# Mutating a nanobody against a Bacillus immunity protein

The starting design was a 115-residue nanobody (VHH), modelled against a patch of strands and loops on immunity protein 50 of a Bacillus polymorphic toxin system.

Target sequence: MEWHKHEKAVMLRPDSPGCFELTEFTFFTGYNEYYDKIPVFELKLTDGQYDAVLRFEGVSAARLDDLESITDIRLDISPVDGGWESIRYYVDDVEGSMSFYCAKWVVLDMKKKQSSEWPGKTSG

Starting nanobody: QVQLVESGGGLVQAGGSLRLSCAASGFTNNNYLAAWYRQAPGKEREWVAAILVLNGSTKYADSVKGRFTISRDNAKNTVYLQMNSLKPEDTAVYYCYVIGRTKYWGQGTQVTVSA

Structure prediction before any mutation:
């Protein structure tokens, strides 16, 4: 299922065109509830109307290709029932720029862009 | 079109061995998880073993550890389940399961272990 149609995302905003650009990709070491170190990806996405931050925890088997292409990214997130507690979701970009597995994912933030004012115009 | 072709099932005496194969074709992405599930008559389907094909990581159900080995041949896009020291309770239909961009199930192959 595409990530923006998942109930985790739809509850934050019901309308999305589904076309997103990747504006930031962050990797860092986080911790799980047992204080084990786990790899974490955070992705910032925008569709021109909304900005979203997705976090993927416990990342493994990552393949990352041509991330400099940011004109369109459509992440599909599918549950995986292969018997691992730490491998619960398969995440891939339908255009093939990335794929990986993770234990958990969450929408950290999803904001409608404020109405932009003309550049160089000051309110007041 | 993705297809999964399972083979290697059959009748074997307890203590014997079988090797199941699951050949995957039509995949354009080699970052997939493959697993074997089994279902005995009157029982719920249960997970047996899994492999992440890209990095070779494996995991096994406790009931088969030390007896079963899952492996892969990436050149053939094939996943294997080597089943040694078979017991009558291993009798089941074994299903190949592959997930990458989409989820696929095989049709199943019968394994029958006679006492």

Residues are numbered sequentially along each chain, not by an antibody scheme. Every structure and outcome here reflects a computational prediction of the interface rather than a laboratory measurement.

In CDR1, N31 hydrogen-bonded to target A61, S99 and Y101, while L33 lay against target V80, G82, W84 and Y101. The CDR2 residues A50, L52 and K59 gathered around target W84, and L54 covered target A61. Framework residues Y37 and W47 hydrogen-bonded to the backbone of target D81 and G82, respectively. In CDR3, I99 met target V80, and R101 formed a salt bridge with target D92.

Each step was compared with the best design up to that point, called the parent.

## The target's W84 loop and neighbouring strands

Step 1 introduced I51Y in CDR2, and predicted affinity fell. I51 had only grazed target W84, and the tyrosine variant could not be placed confidently on the target. The isoleucine may matter mainly by supporting the neighbouring binder residues A50 and L52.

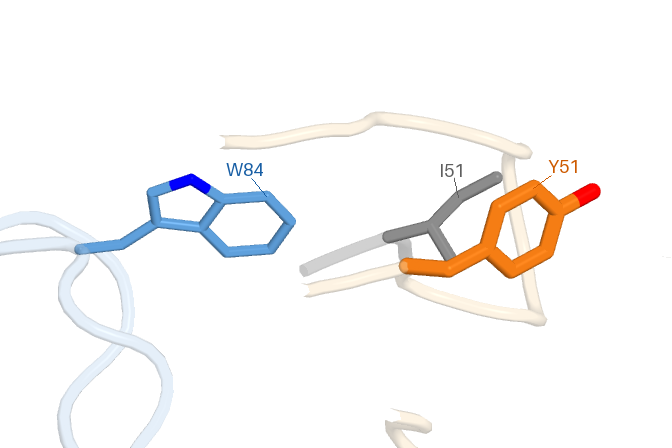
I51Y beside target W84, with the old side chain in gray, the new one in orange and the target in blue. These views use one predicted model apiece and draw its polar contacts as dashes; a bond that most other predictions lack is treated as absent in the text.

Step 2 combined N29H in CDR1 with G100Q in CDR3, a pair expected to enhance affinity. H29 stayed at the fringe of target R63, Y90 and S99, as the asparagine had. Q100 laid a side chain against target Y90, which glycine had scarcely reached. Elsewhere, binder S57 gained contact with target W84 and binder K103 formed a salt bridge with target D81, while L33 lost target W84 and K59 lost target G83. The new packing was a plausible source of the gain, but this step could not separate the mutations. Both were carried forward.

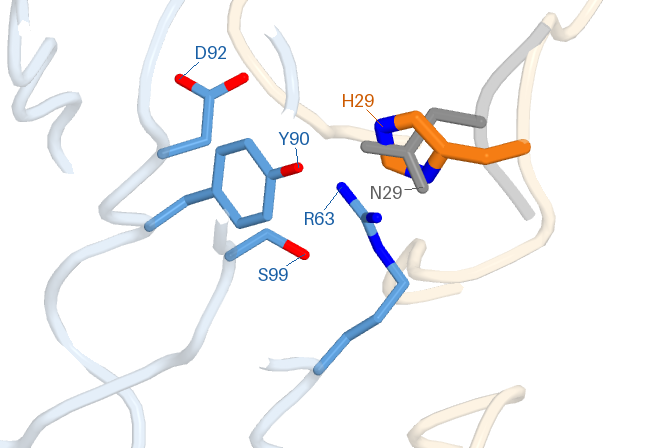
N29H with target R63, Y90, D92 and S99.

In step 3, the CDR1 mutations N31D and L33D made predicted affinity fall sharply. The N31 side chain had hydrogen-bonded to target S99 and the backbone of target A61, and L33 had rested on target I87 and Y101. No reliable binding mode emerged for the variant. Aspartate lacks asparagine's hydrogen-bond donor and is costly to bury in place of leucine, so either mutation, or both, could have been responsible.

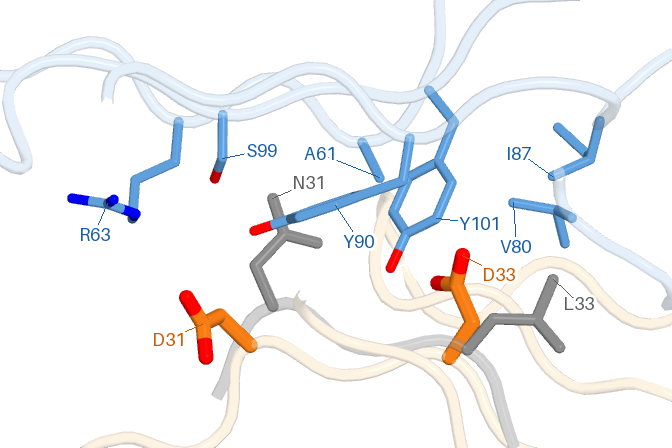
N31D and L33D overlaid on the parent's pose, with target A61, R63, V80, I87, Y90, S99 and Y101.

Step 4, S57P in CDR2, was expected to reduce affinity greatly. The serine had leaned on target W84, whereas the proline variant's position was uncertain. Proline restricts the backbone and removes its amide hydrogen, which may have distorted this stretch of CDR2.

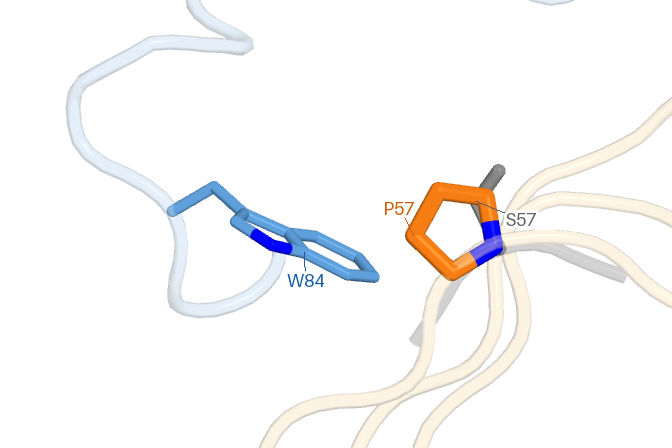
S57P next to target W84.

Predicted affinity held about level with L52F in step 5. This CDR2 leucine had contacted target W84, I87 and Y101, and phenylalanine exchanged W84 for target A61. Binder L33 and W47 picked up target W84, and N31 reached target R63. Meanwhile, W47 lost target G83, L54 lost target A61 and S57 lost target W84. The hydrophobic patch apparently accommodated the ring by redistributing its packing, and the parent kept leucine.

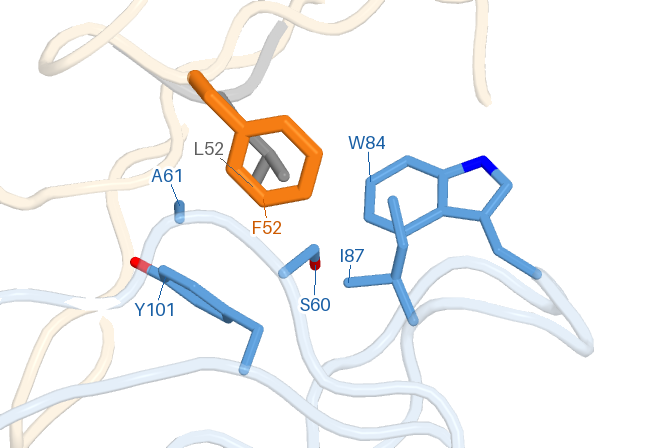
L52F among target S60, A61, W84, I87 and Y101.

Step 6 made the single CDR1 mutation N31T, and predicted affinity fell steeply. Asparagine had linked target loop residue A61 to strand residues S99 and Y101, but threonine gave no dependable complex. Although polar, it is shorter and branched, and probably could not reproduce the amide's hydrogen bonds.

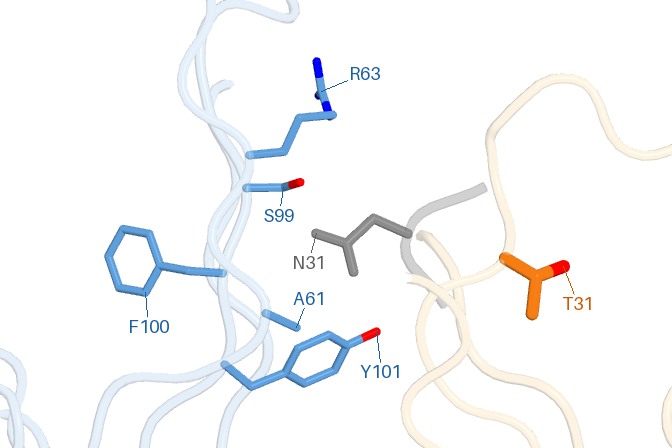
N31T overlaid on the parent's pose, with target A61, R63, S99, F100 and Y101.

T58L, the CDR2 mutation of step 7, was expected to reduce affinity. T58 had made only glancing contact with target W84, and the leucine variant had no well-defined placement. So slight a contact did not explain the loss.

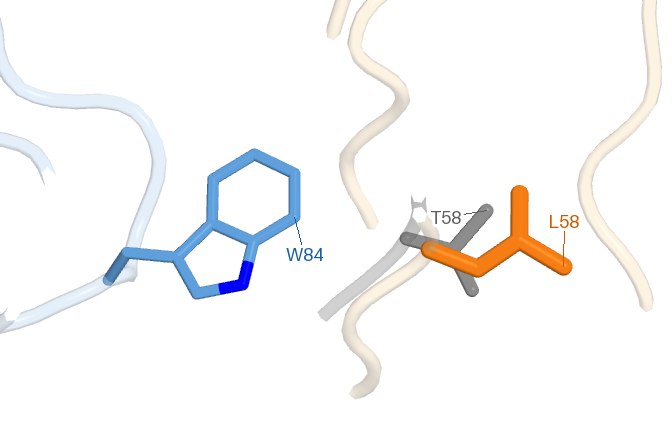
T58L near target W84.

Step 8 tested N31F in CDR1 and brought a large fall in predicted affinity. The parent's hydrogen bonds to target A61, S99 and Y101 gave way to an uncertain interface. A phenyl ring cannot replace the amide's hydrogen bonds, and it may also have crowded the target backbone.

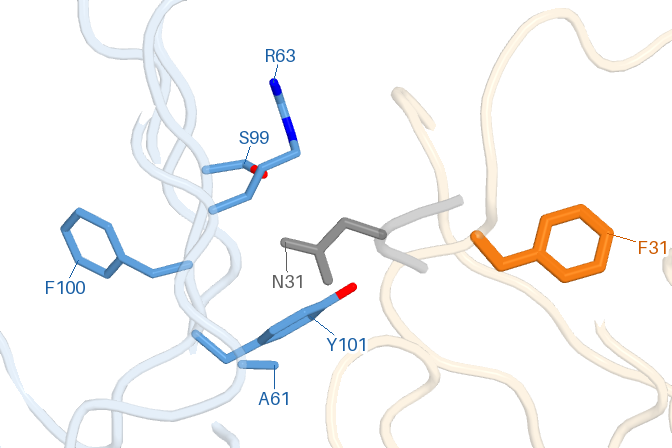
N31F overlaid on the parent's pose, with target A61, R63, S99, F100 and Y101.

## CDR3 and the target surface around V80 and D92

In step 9, I99V shortened a CDR3 side chain, and predicted affinity rose. Valine sat against target V80 just as isoleucine had. The smaller branched residue may have fitted more easily, although the unchanged contacts did not reveal why. V99 became part of the parent.

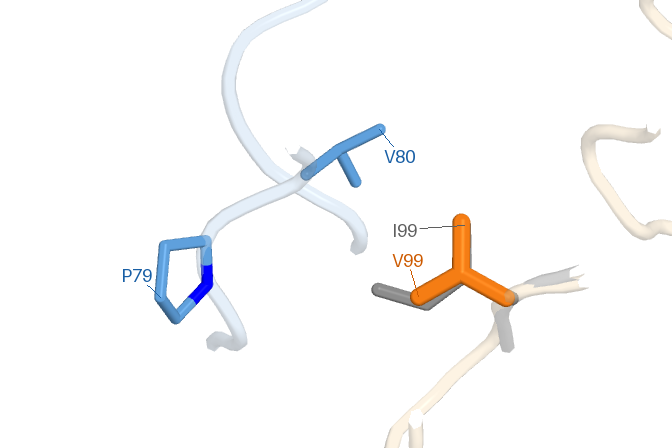
I99V with target P79 and V80.

Step 10, Y97R at the base of CDR3, was expected to reduce affinity substantially. The tyrosine had only brushed target D81, and the arginine variant could not be positioned reliably. A nearby acidic residue was evidently not enough to favor a positive charge, perhaps because the aromatic ring helped support the binder's own surface.

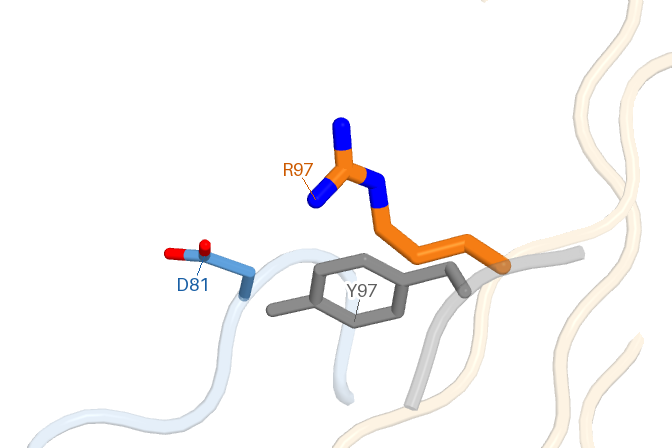
Y97R beside target D81.

With R101K in step 11, predicted affinity rose. This CDR3 arginine had spread across target D76, Y90, D92 and V94 but formed a salt bridge only with D92. Lysine bridged to both target D76 and D92 and stayed against target Y90, while binder H29 lost contact with target R63. The compact ammonium group seemed better placed to serve these acidic strand residues together. K101 was carried forward.

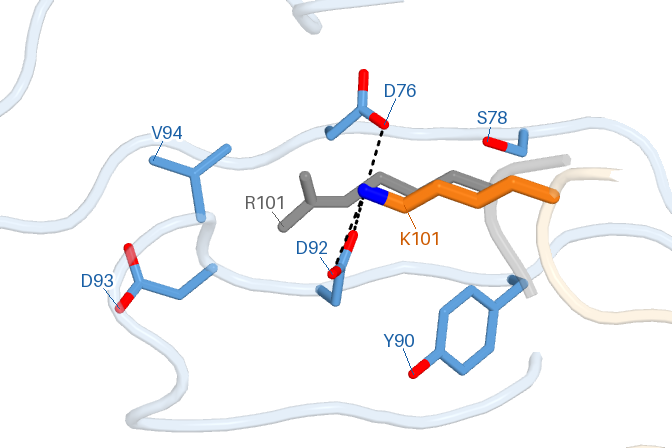
R101K with target D76, S78, Y90, D92, D93 and V94.

## CDR1, CDR2 and the target loop around A61

Step 12 introduced N55D in CDR2 and left predicted affinity essentially unchanged. Aspartate kept asparagine's contact with target A61 and added a hydrogen bond to its backbone. The cost of partly shielding a charge from water may have offset that bond. The parent retained N55.

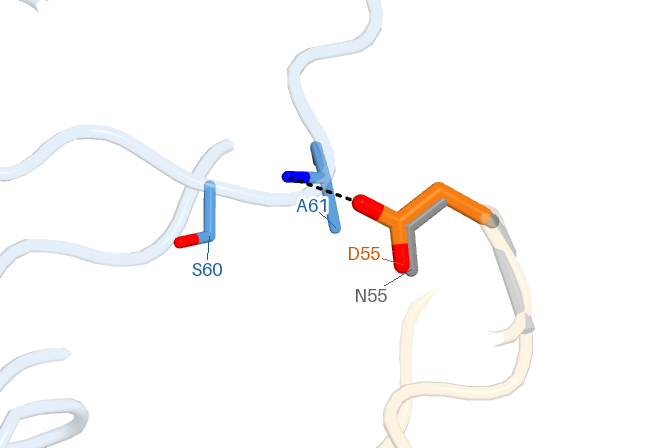
N55D beside target S60 and A61.

The CDR2 mutation I51L, in step 13, was expected to reduce affinity greatly. Both isomers made only marginal contact with target W84, so the contacts offered no explanation. Since tyrosine had also been unfavorable here, isoleucine's branching close to the backbone may have helped to shape CDR2.

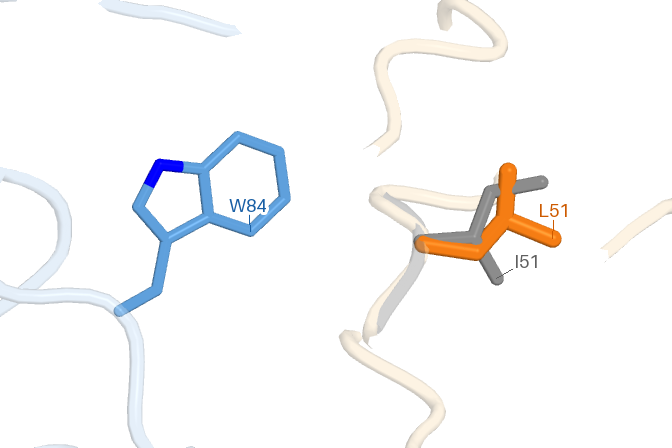
I51L near target W84.

Step 14 placed N31Y in CDR1, and predicted affinity fell sharply. Where asparagine had bonded to target A61, S99 and Y101, tyrosine yielded no trustworthy arrangement. Small, aromatic and hydroxyl-bearing replacements had now all fared badly, suggesting that the site depended on the particular reach and geometry of the amide.

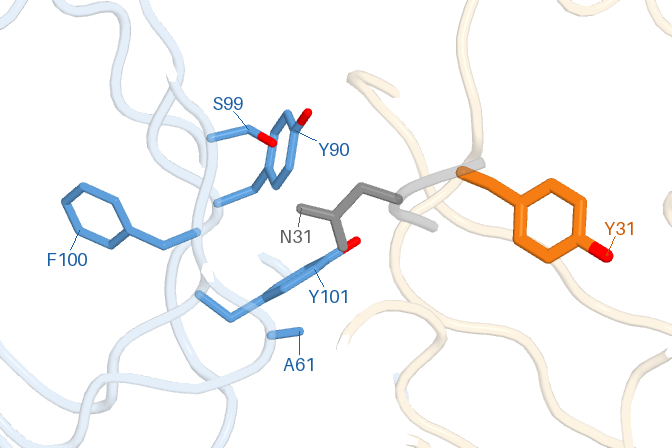
N31Y overlaid on the parent's pose, with target A61, Y90, S99, F100 and Y101.

In step 15, H29N restored the original CDR1 residue, and predicted affinity rose. Histidine had skimmed target Y90, while asparagine lightly touched target R63 as well, a difference too faint to explain the gain. The result suggested that G100Q had supplied the benefit in step 2, although CDR3 had changed in the meantime. N29 was kept.

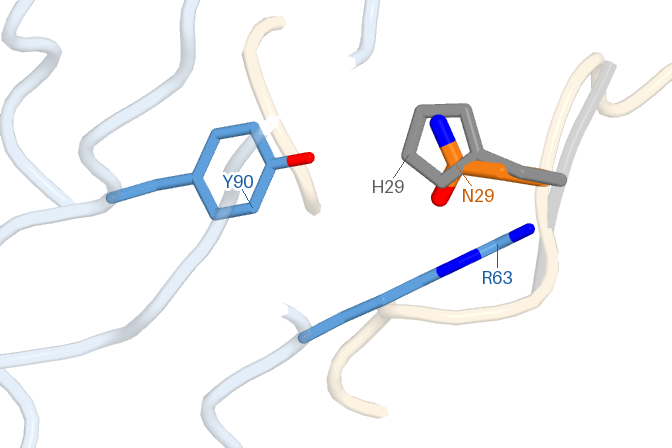
H29N with target R63 and Y90.

## The target loop from D81 to I87

Step 16, S57D in CDR2, made little difference to predicted affinity. Aspartate rested against target W84 as serine had, so the position appeared to tolerate a small polar side chain with or without a charge. The parent kept serine.

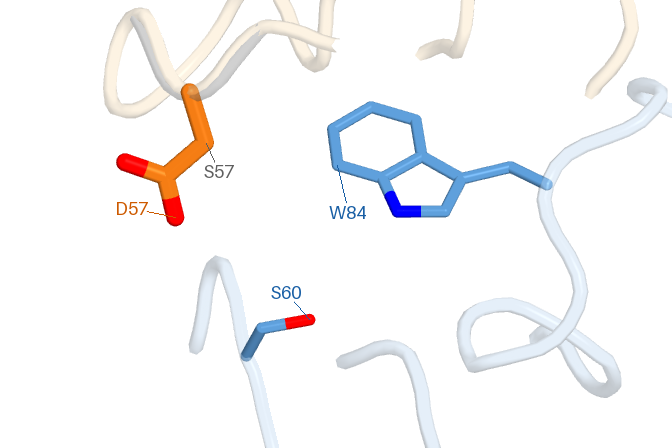
S57D with target S60 and W84.

Predicted affinity fell steeply with the CDR3 mutation Y97E in step 17. In this parent, Y97 lay against target D81 and hydrogen-bonded to its backbone, whereas glutamate hardly reached it. Binder W47 also lost its hydrogen bond to target G82 and its contact with target G83, and L33 shifted from target I87 to W84. Charge repulsion may have contributed, but arginine had also fared badly, so loss of the tyrosine was the likelier common cause.

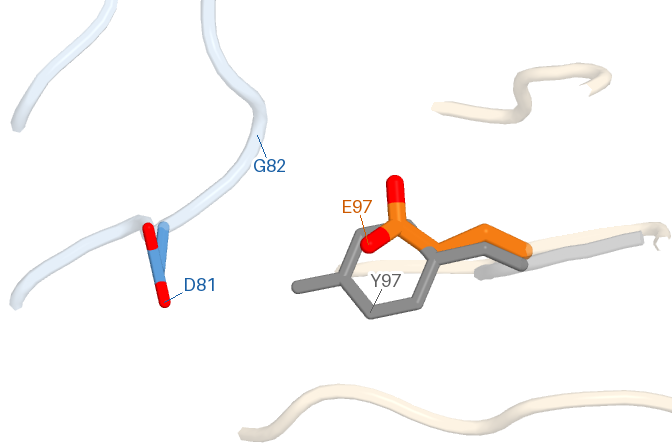
Y97E beside target D81 and G82.

Step 18 introduced L52E in CDR2, which was expected to reduce affinity severely. Leucine had nestled among target A61, W84, I87 and Y101, and no convincing complex was predicted with glutamate. Because phenylalanine had been tolerated, the probable difficulty was burying a carboxylate in a hydrophobic patch.

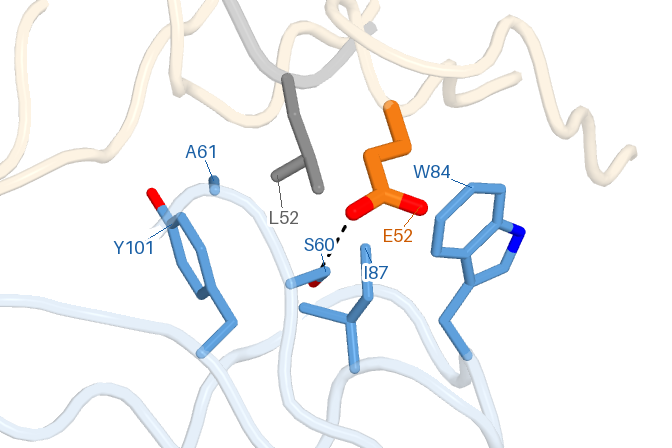
L52E among target S60, A61, W84, I87 and Y101.

## The whole interface

The best design overall came from step 15. It differed from the start by I99V, G100Q and R101K, all in CDR3. Its predicted affinity was far higher than that of the starting design, and its interface was modelled with confidence.

Final nanobody: QVQLVESGGGLVQAGGSLRLSCAASGFTNNNYLAAWYRQAPGKEREWVAAILVLNGSTKYADSVKGRFTISRDNAKNTVYLQMNSLKPEDTAVYYCYVVQKTKYWGQGTQVTVSA

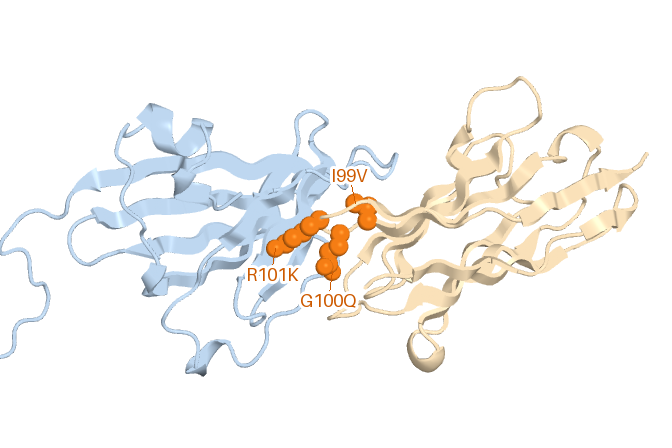
The final complex, with the target in pale blue, the binder in pale orange and the side chains that differ from the start as orange spheres.

The predictions favored a binder with precise hydrogen bonding beside a hydrophobic centre. Asparagine at binder position 31 tied together target A61, S99 and Y101. Position 52 needed a hydrophobic side chain, leucine or phenylalanine, against target I87 and Y101. Around it, binder L33 contacted target G82 and I87, A50, S57 and K59 surrounded target W84, and W47 bonded to the backbone of target G82.

In CDR3, the predictions favored tyrosine at 97 against target D81, the compact valine at 99, and lysine at 101 to pair with target D76 and D92. The preferred design also had glutamine at 100, which packed against and hydrogen-bonded to target Y90, and a salt bridge from K103 to target D81.

Aspartate was tolerated at binder positions 55 and 57 but brought no predicted gain. The changes to avoid were replacing N31, putting a charge at 52 or 97, and introducing proline at 57. Aspartate at 33 was suspect, though never tested alone. The predictions also favored leaving I51 and T58 in place, despite their minimal contact with the target.